# Recognition of a UPF0033 domain by a nanobody

The target is a small UPF0033 domain-containing protein from the archaeal family Sulfolobaceae. The sequence shown may be one domain of the full protein.

Target sequence: MKVIKTNEVCPVVILKVMREWRTVSGEEELMVRTPWEAVTQELEKWCNETGNQYLGYTKENGEFVIRLKLRR

Starting nanobody: EVQLVESGGGLVQPGGSLTLSCAASGSISNFFLMAWYRQAPGKKRELVAGIMNSGFTIYMDSVKGRFTISRDNAKNSVYLQMNSLRAEDTAVYYCAAIPWNPDEDDYWGQGTLVTVSS

The two are predicted to dock like this:
Amino acid sequence: MKVIKTNEVCPVVILKVMREWRTVSGEEELMVRTPWEAVTQELEKWCNETGNQYLGYTKENGEFVIRLKLRR
Amino acid sequence: EVQLVESGGGLVQPGGSLTLSCAASGSISNFFLMAWYRQAPGKKRELVAGIMNSGFTIYMDSVKGRFTISRDNAKNSVYLQMNSLRAEDTAVYYCAAIPWNPDEDDYWGQGTLVTVSS
């Protein structure tokens, strides 16, 4: 499972997830660690629009820990 | 291979509007992402907006509600409508085409200058 940990703003994080998605063969789980709640909302929207699975998030030590299932 | 040519930059007053255009030499329908980036003096190039062929869009927070990215696949063109321009929007704006193949380099235009000044 790959992990993206970043304090970058939402559009940069979305682009990083999209770049990982383009390399996926079959199905792959991705974890995103971010301080920004907006990233949880934008990744859910992105998953819904692209056919990827949003698995939700937890809060850990002031971070949002987001899990996605990427499909190609 | 595709070539990208930006146009529409210029000098504009704060609060004004500009439309940037990016003309591609070939089809844009098979790119992973069409995007606008900008680079202000002394700063790194940063993503402004992106659009997938599906119509999914992303925007940097400071331009949400002011800028709109759009595409016309029949004309092989991408646009950036910029409204309510501010001095901090002054930069060279670049069109980018990001391929699906991660081993292929991104394609970039030459840039078009936008200056927002009184």

The site is largely helical. It combines hydrophobic target residues, including P11, I14, L15, M18, W21 and W46, with the charged side chains of R19, R22, E42, K45 and E49, while V9 and R72 contribute from loops. Numbering is sequential along each chain and follows no antibody scheme.

All structures and binding outcomes here are predictions from a modeled interface, not measurements. Each mutant is made from the best design so far, called the template, and is compared with it.

## F56K

Binder F56, in CDR2, rests against target I14, K45, W46 and E49. The mutation replaces its ring with a flexible, positively charged lysine. For F56K, predicted binding to the target is lower, and the template is kept.

The mutant has no reliable modeled pose. Lysine could in principle pair with target E49, but it probably covers the surrounding surface less well than a flat ring.

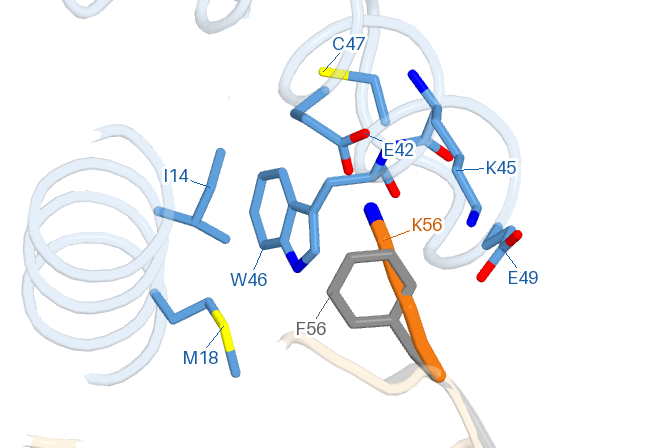
F56K is overlaid on the template pose, with the old side chain in gray, the new one in orange and target residues including K45, W46 and E49 in blue. In every panel, a dashed line is a polar contact in that particular model; the text follows the consensus of the predictions, so the two can differ.

## L33R

Binder L33, in CDR1, only grazes target L15 and M18 and is changed to arginine. L33R is predicted to destabilize the complex greatly and is dropped.

The new contacts are uncertain. The light contacts of the leucine hardly account for so large a loss, which suggests that the cost lies in bringing a long, charged group near a nonpolar patch and target R19.

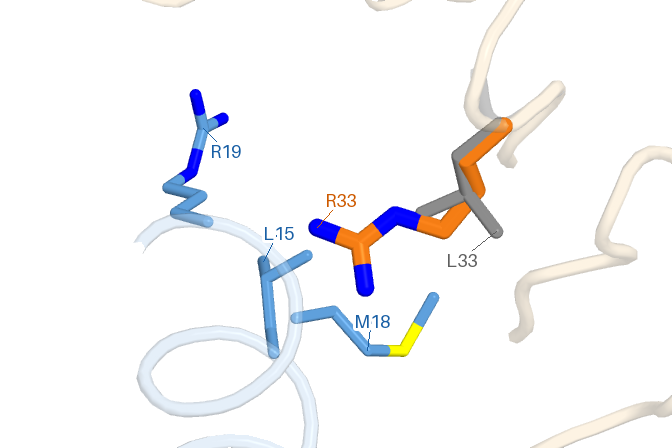
L33R is overlaid on the template pose beside target L15, M18 and R19.

## P102R

Binder P102, in CDR3, lies against target T23 and becomes arginine. The complex formed with the P102R binder is likely looser than with the template, according to the model, so proline stays.

No dependable pose emerges. Proline restricts the backbone, and its replacement may both relax the loop and remove a compact contact.

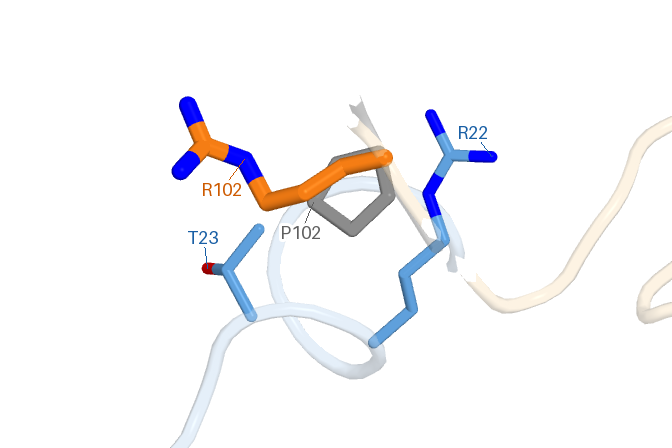
P102R is placed on the template pose near target R22 and T23.

## F32G

Binder F32, in CDR1, contacts target M18, W21 and R22. Glycine removes the side chain altogether. Per the model, binding after F32G moves downward relative to the template, which is retained.

The mutant cannot be placed with confidence. Glycine presumably leaves nonpolar target surface uncovered and may also make CDR1 more mobile.

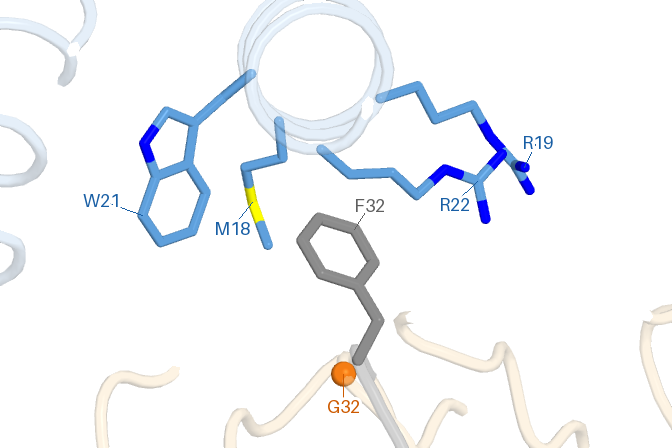
F32G is shown on the template pose with target M18, R19, W21 and R22.

## F56R

Arginine replaces binder F56, the ring that meets target I14, K45, W46 and E49. Predicted affinity after F56R stands below that of the template, and phenylalanine remains.

The binding geometry is unresolved. Arginine has a planar end group, but that group is charged and strongly hydrated, which probably makes it a poor substitute for a phenyl ring.

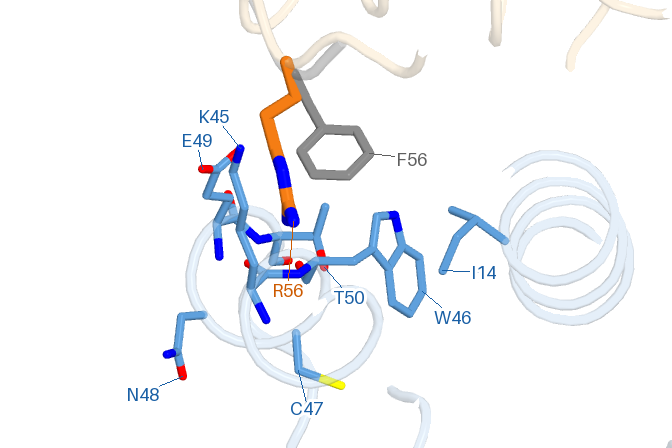
F56R is overlaid on the template pose among target I14, K45, W46 and E49.

## M52V

Binder M52, in CDR2, reaches target M18 and W21 and is shortened to valine. For M52V, computed binding is lower, and the template does not change.

The model settles on no firm pose. Both residues are hydrophobic, so reach and shape are the likely issue: valine branches close to the backbone and cannot extend as methionine does.

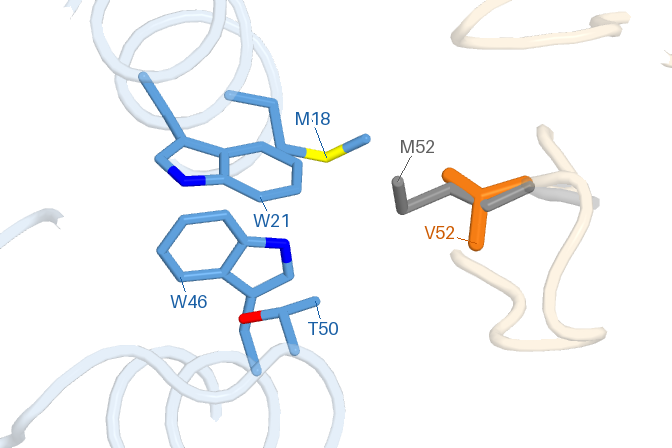
M52V is placed on the template pose with target M18, W21, W46 and T50.

## F31I

Binder F31, in CDR1, has no persistent contact with the target and becomes isoleucine. The predicted outcome of F31I is a large stabilization of the complex, and this mutant becomes the template.

I31 makes no lasting target contact either. Elsewhere, binder I98 gains contact with target L15, while binder F32, F56 and W100 lose contact with target W21, I14 and R22, respectively. These shifts do not explain the gain, although an indirect effect on the conformation of CDR1 is possible.

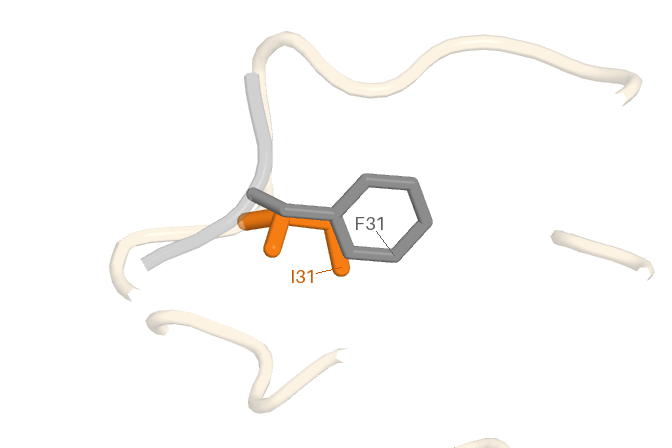
F31I is shown in close-up, with no target residue near enough to be drawn.

## I58A

Binder I58, in CDR2, sits against target I14 and is trimmed to alanine. The modeled complex bearing I58A is likely much looser than with the F31I template, so isoleucine is kept.

No trustworthy pose is available. A methyl group probably cannot span the distance to target I14, which would imply that this small hydrophobic contact matters considerably.

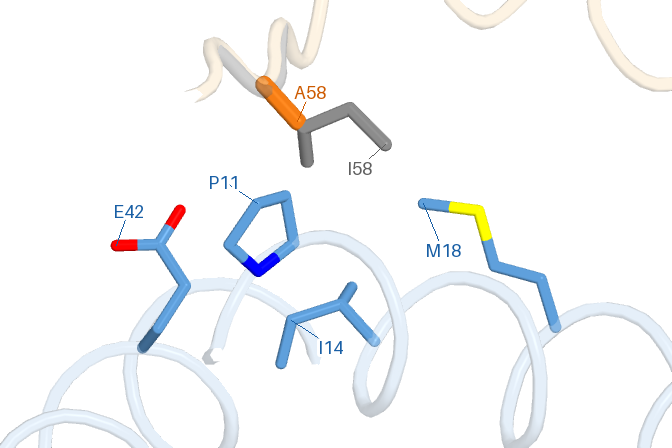
I58A is overlaid on the template pose near target P11, I14, M18 and E42.

## F32Y

In the current template, binder F32 touches target M18 and R22. Tyrosine adds a hydroxyl to its ring. Per the model, binding after F32Y moves sharply downward, and the mutation is set aside.

Y32 keeps those contacts and forms a hydrogen bond to the backbone of target M18. Binder M60 gains contact with target P11, while binder I98 loses target L15. The hydrogen bond may fail to repay the cost of stripping water from the hydroxyl, or the longer side chain may shift the binder. An added polar contact need not improve an interface.

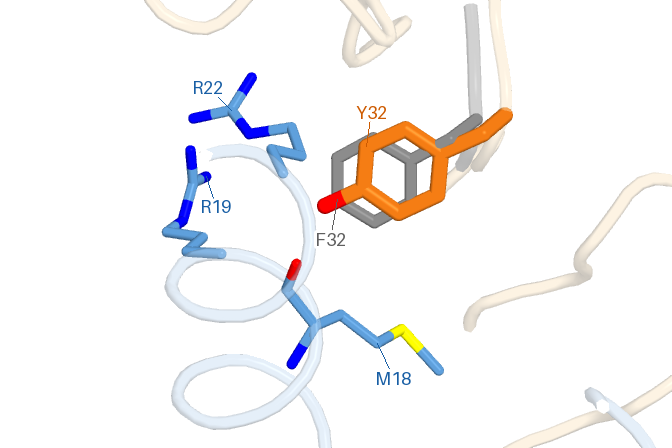
F32Y is shown with target M18, R19 and R22.

## F56N

Binder F56 now lies against target M18, E42, K45, W46 and E49, and is replaced by the small, polar asparagine. Expected affinity after F56N stands far below that of the template, which is kept.

The mutant's placement is uncertain. Asparagine probably offers too little nonpolar surface to cover target M18 and W46 and the aliphatic stems of the charged residues around them.

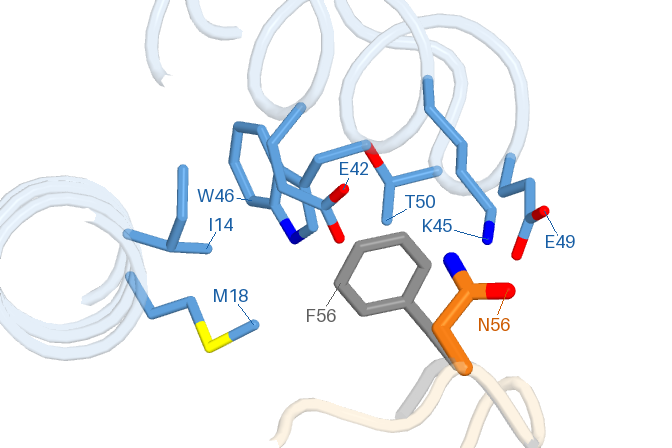
F56N is placed on the template pose among target M18, E42, K45, W46 and E49.

## F56M

Methionine, which is hydrophobic and flexible, replaces binder F56 at the same patch around target W46. For F56M, predicted binding is much lower, and the ring is retained.

The model gives no reliable arrangement. Hydrophobicity alone appears insufficient here, and the flatness and rigidity of phenylalanine may matter as well.

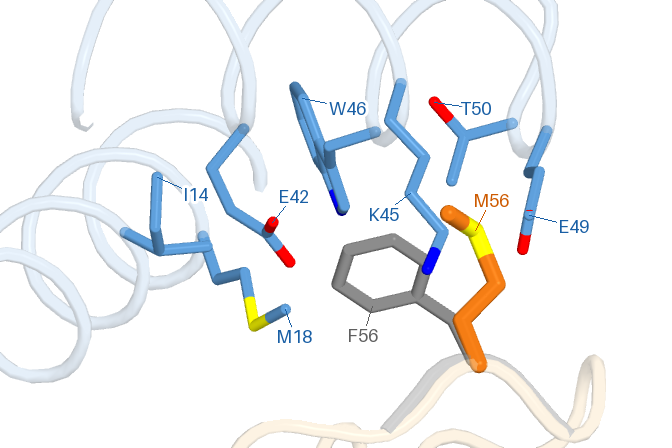
F56M is overlaid on the template pose with target M18, E42, K45, W46 and E49.

## F32E

Glutamate replaces binder F32 next to target M18 and R22. F32E is computed to destabilize the complex severely and is not carried forward.

A salt bridge to target R22 is conceivable, but there is no firm pose to support one. Together with the tyrosine result, this suggests that the position needs nonpolar contact with the target's methionine and the carbon chain of its arginine.

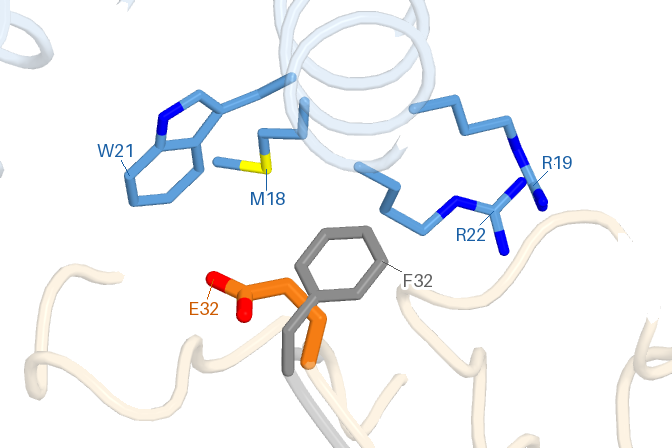
F32E is placed on the template pose beside target M18, R19, W21 and R22.

## S54N

Binder S54, in CDR2, makes no sustained target contact and becomes asparagine. In the model, the complex bearing S54N is likely tighter than with the template. F31I+S54N becomes the new template.

N54 forms a hydrogen bond to the backbone of target E49, although binder I98 loses its contact with target L15. The longer side chain plausibly brings its amide to a backbone group that serine cannot readily reach, without giving up any packing of its own.

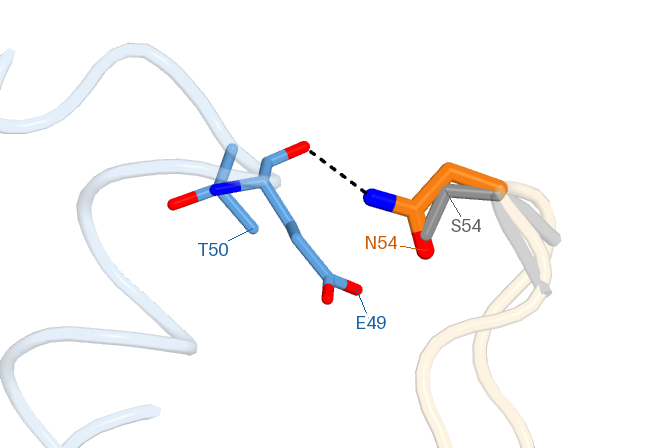
S54N is shown with target E49 and T50.

## F56W

Binder F56, still against target M18, E42, K45, W46 and E49, is enlarged to tryptophan. Per the model, binding after F56W moves steeply downward relative to the template, which stays in place.

W56 retains contact with target K45, W46 and E49 but loses M18 and E42. The larger indole apparently cannot seat itself as the phenyl ring does, so size and shape seem to matter beyond aromatic character.

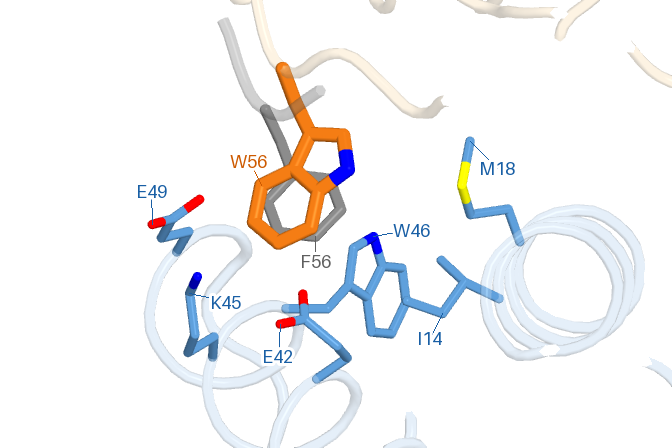
F56W is shown among target I14, M18, E42, K45, W46 and E49.

## F56R on the F31I+S54N template

Arginine again replaces binder F56, whose contacts in this template include the acidic target residues E42 and E49. Predicted affinity after F56R stands far below that of the template, and the mutation is dropped.

No pose is well defined. As on the starting design, any attraction to nearby carboxylates seems too weak to make up for the lost ring, and target K45 may repel the new charge.

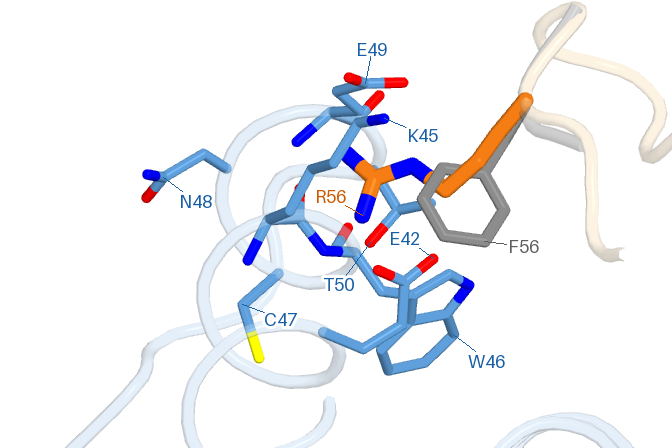
F56R is overlaid on the template pose near target E42, K45, W46 and E49.

## F56N on the F31I+S54N template

Asparagine replaces binder F56 against target M18, E42, K45, W46 and E49, this time with binder N54 close by. For F56N, modeled binding is much lower, and the template is retained.

The contacts again cannot be assigned. A hydrogen-bonding neighbor in CDR2 apparently does not relieve the need for close nonpolar packing at this position.

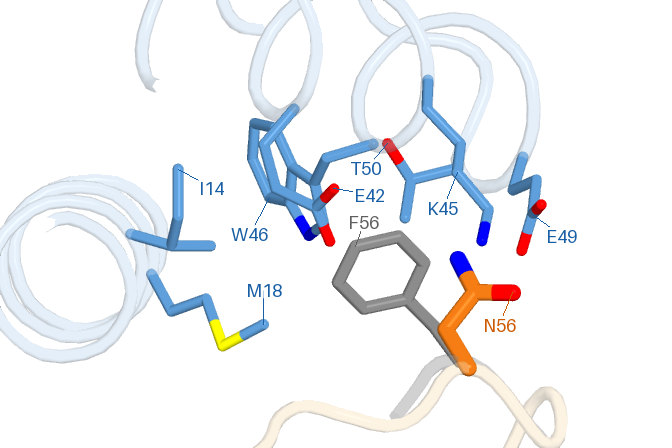
F56N is shown on the template pose with target M18, K45, W46, E49 and T50.

## F32L

Binder F32 contacts target M18, W21 and R22 in this template and is changed to leucine. The predicted outcome of F32L is a more stable complex, and the mutation is carried forward.

L32 touches the same target residues. Binder I98 regains target L15, while binder F56 loses target E42. Read alongside glycine, tyrosine and glutamate, the result suggests that this position needs nonpolar bulk but not a ring, and that the smaller leucine fits more comfortably.

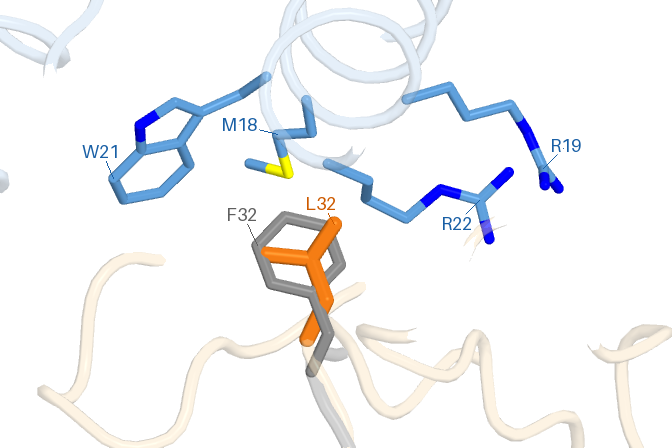
F32L is shown with target M18, R19, W21 and R22.

## The resulting design and what the target asks of it

The best design overall is F31I+F32L+S54N. It is predicted to bind far better than the starting nanobody, and its interface is modeled with confidence.

Final nanobody: EVQLVESGGGLVQPGGSLTLSCAASGSISNILLMAWYRQAPGKKRELVAGIMNNGFTIYMDSVKGRFTISRDNAKNSVYLQMNSLRAEDTAVYYCAAIPWNPDEDDYWGQGTLVTVSS

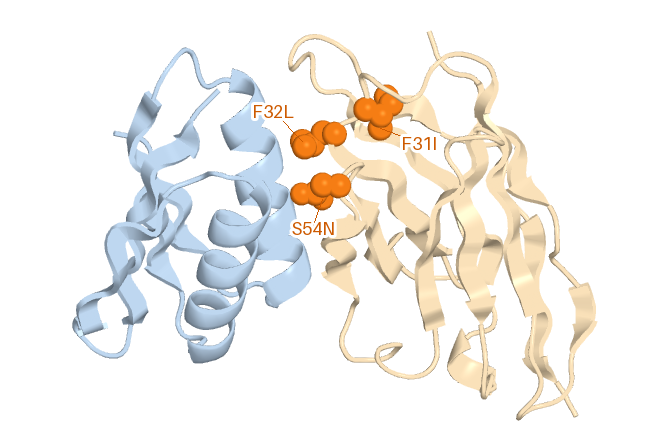
The whole complex is shown with the target in pale blue, the binder in pale orange and the side chains of F31I+F32L+S54N as orange spheres.

The predictions favor a closely fitted hydrophobic surface around target M18, W21 and W46. On the binder, position 56 is best served by phenylalanine, which outranks every charged, polar, flexible or larger replacement tried. Position 32 favors leucine, while M52 and I58 appear to need their reach toward target W21 and I14, respectively. Isoleucine is preferred to phenylalanine at binder position 31, for reasons the contacts leave open.

Around this core, binder N54 bonds to the backbone of target E49, and binder P102 rests on target R22 and T23. The model also shows a salt bridge from binder D106 to target R19, a hydrogen bond from the backbone of binder P99 to target R22, and packing by binder I98, W100 and the framework residues L47 and M60, although no mutant tests these contacts.

The predictions argue against charge at binder positions 32, 33, 56 and 102, against shortening M52 or I58, and against either glycine or tyrosine at position 32. Despite the many charged residues at the site, they favor well-fitted nonpolar side chains at its center, with a polar group added where it displaces no hydrophobic side chain.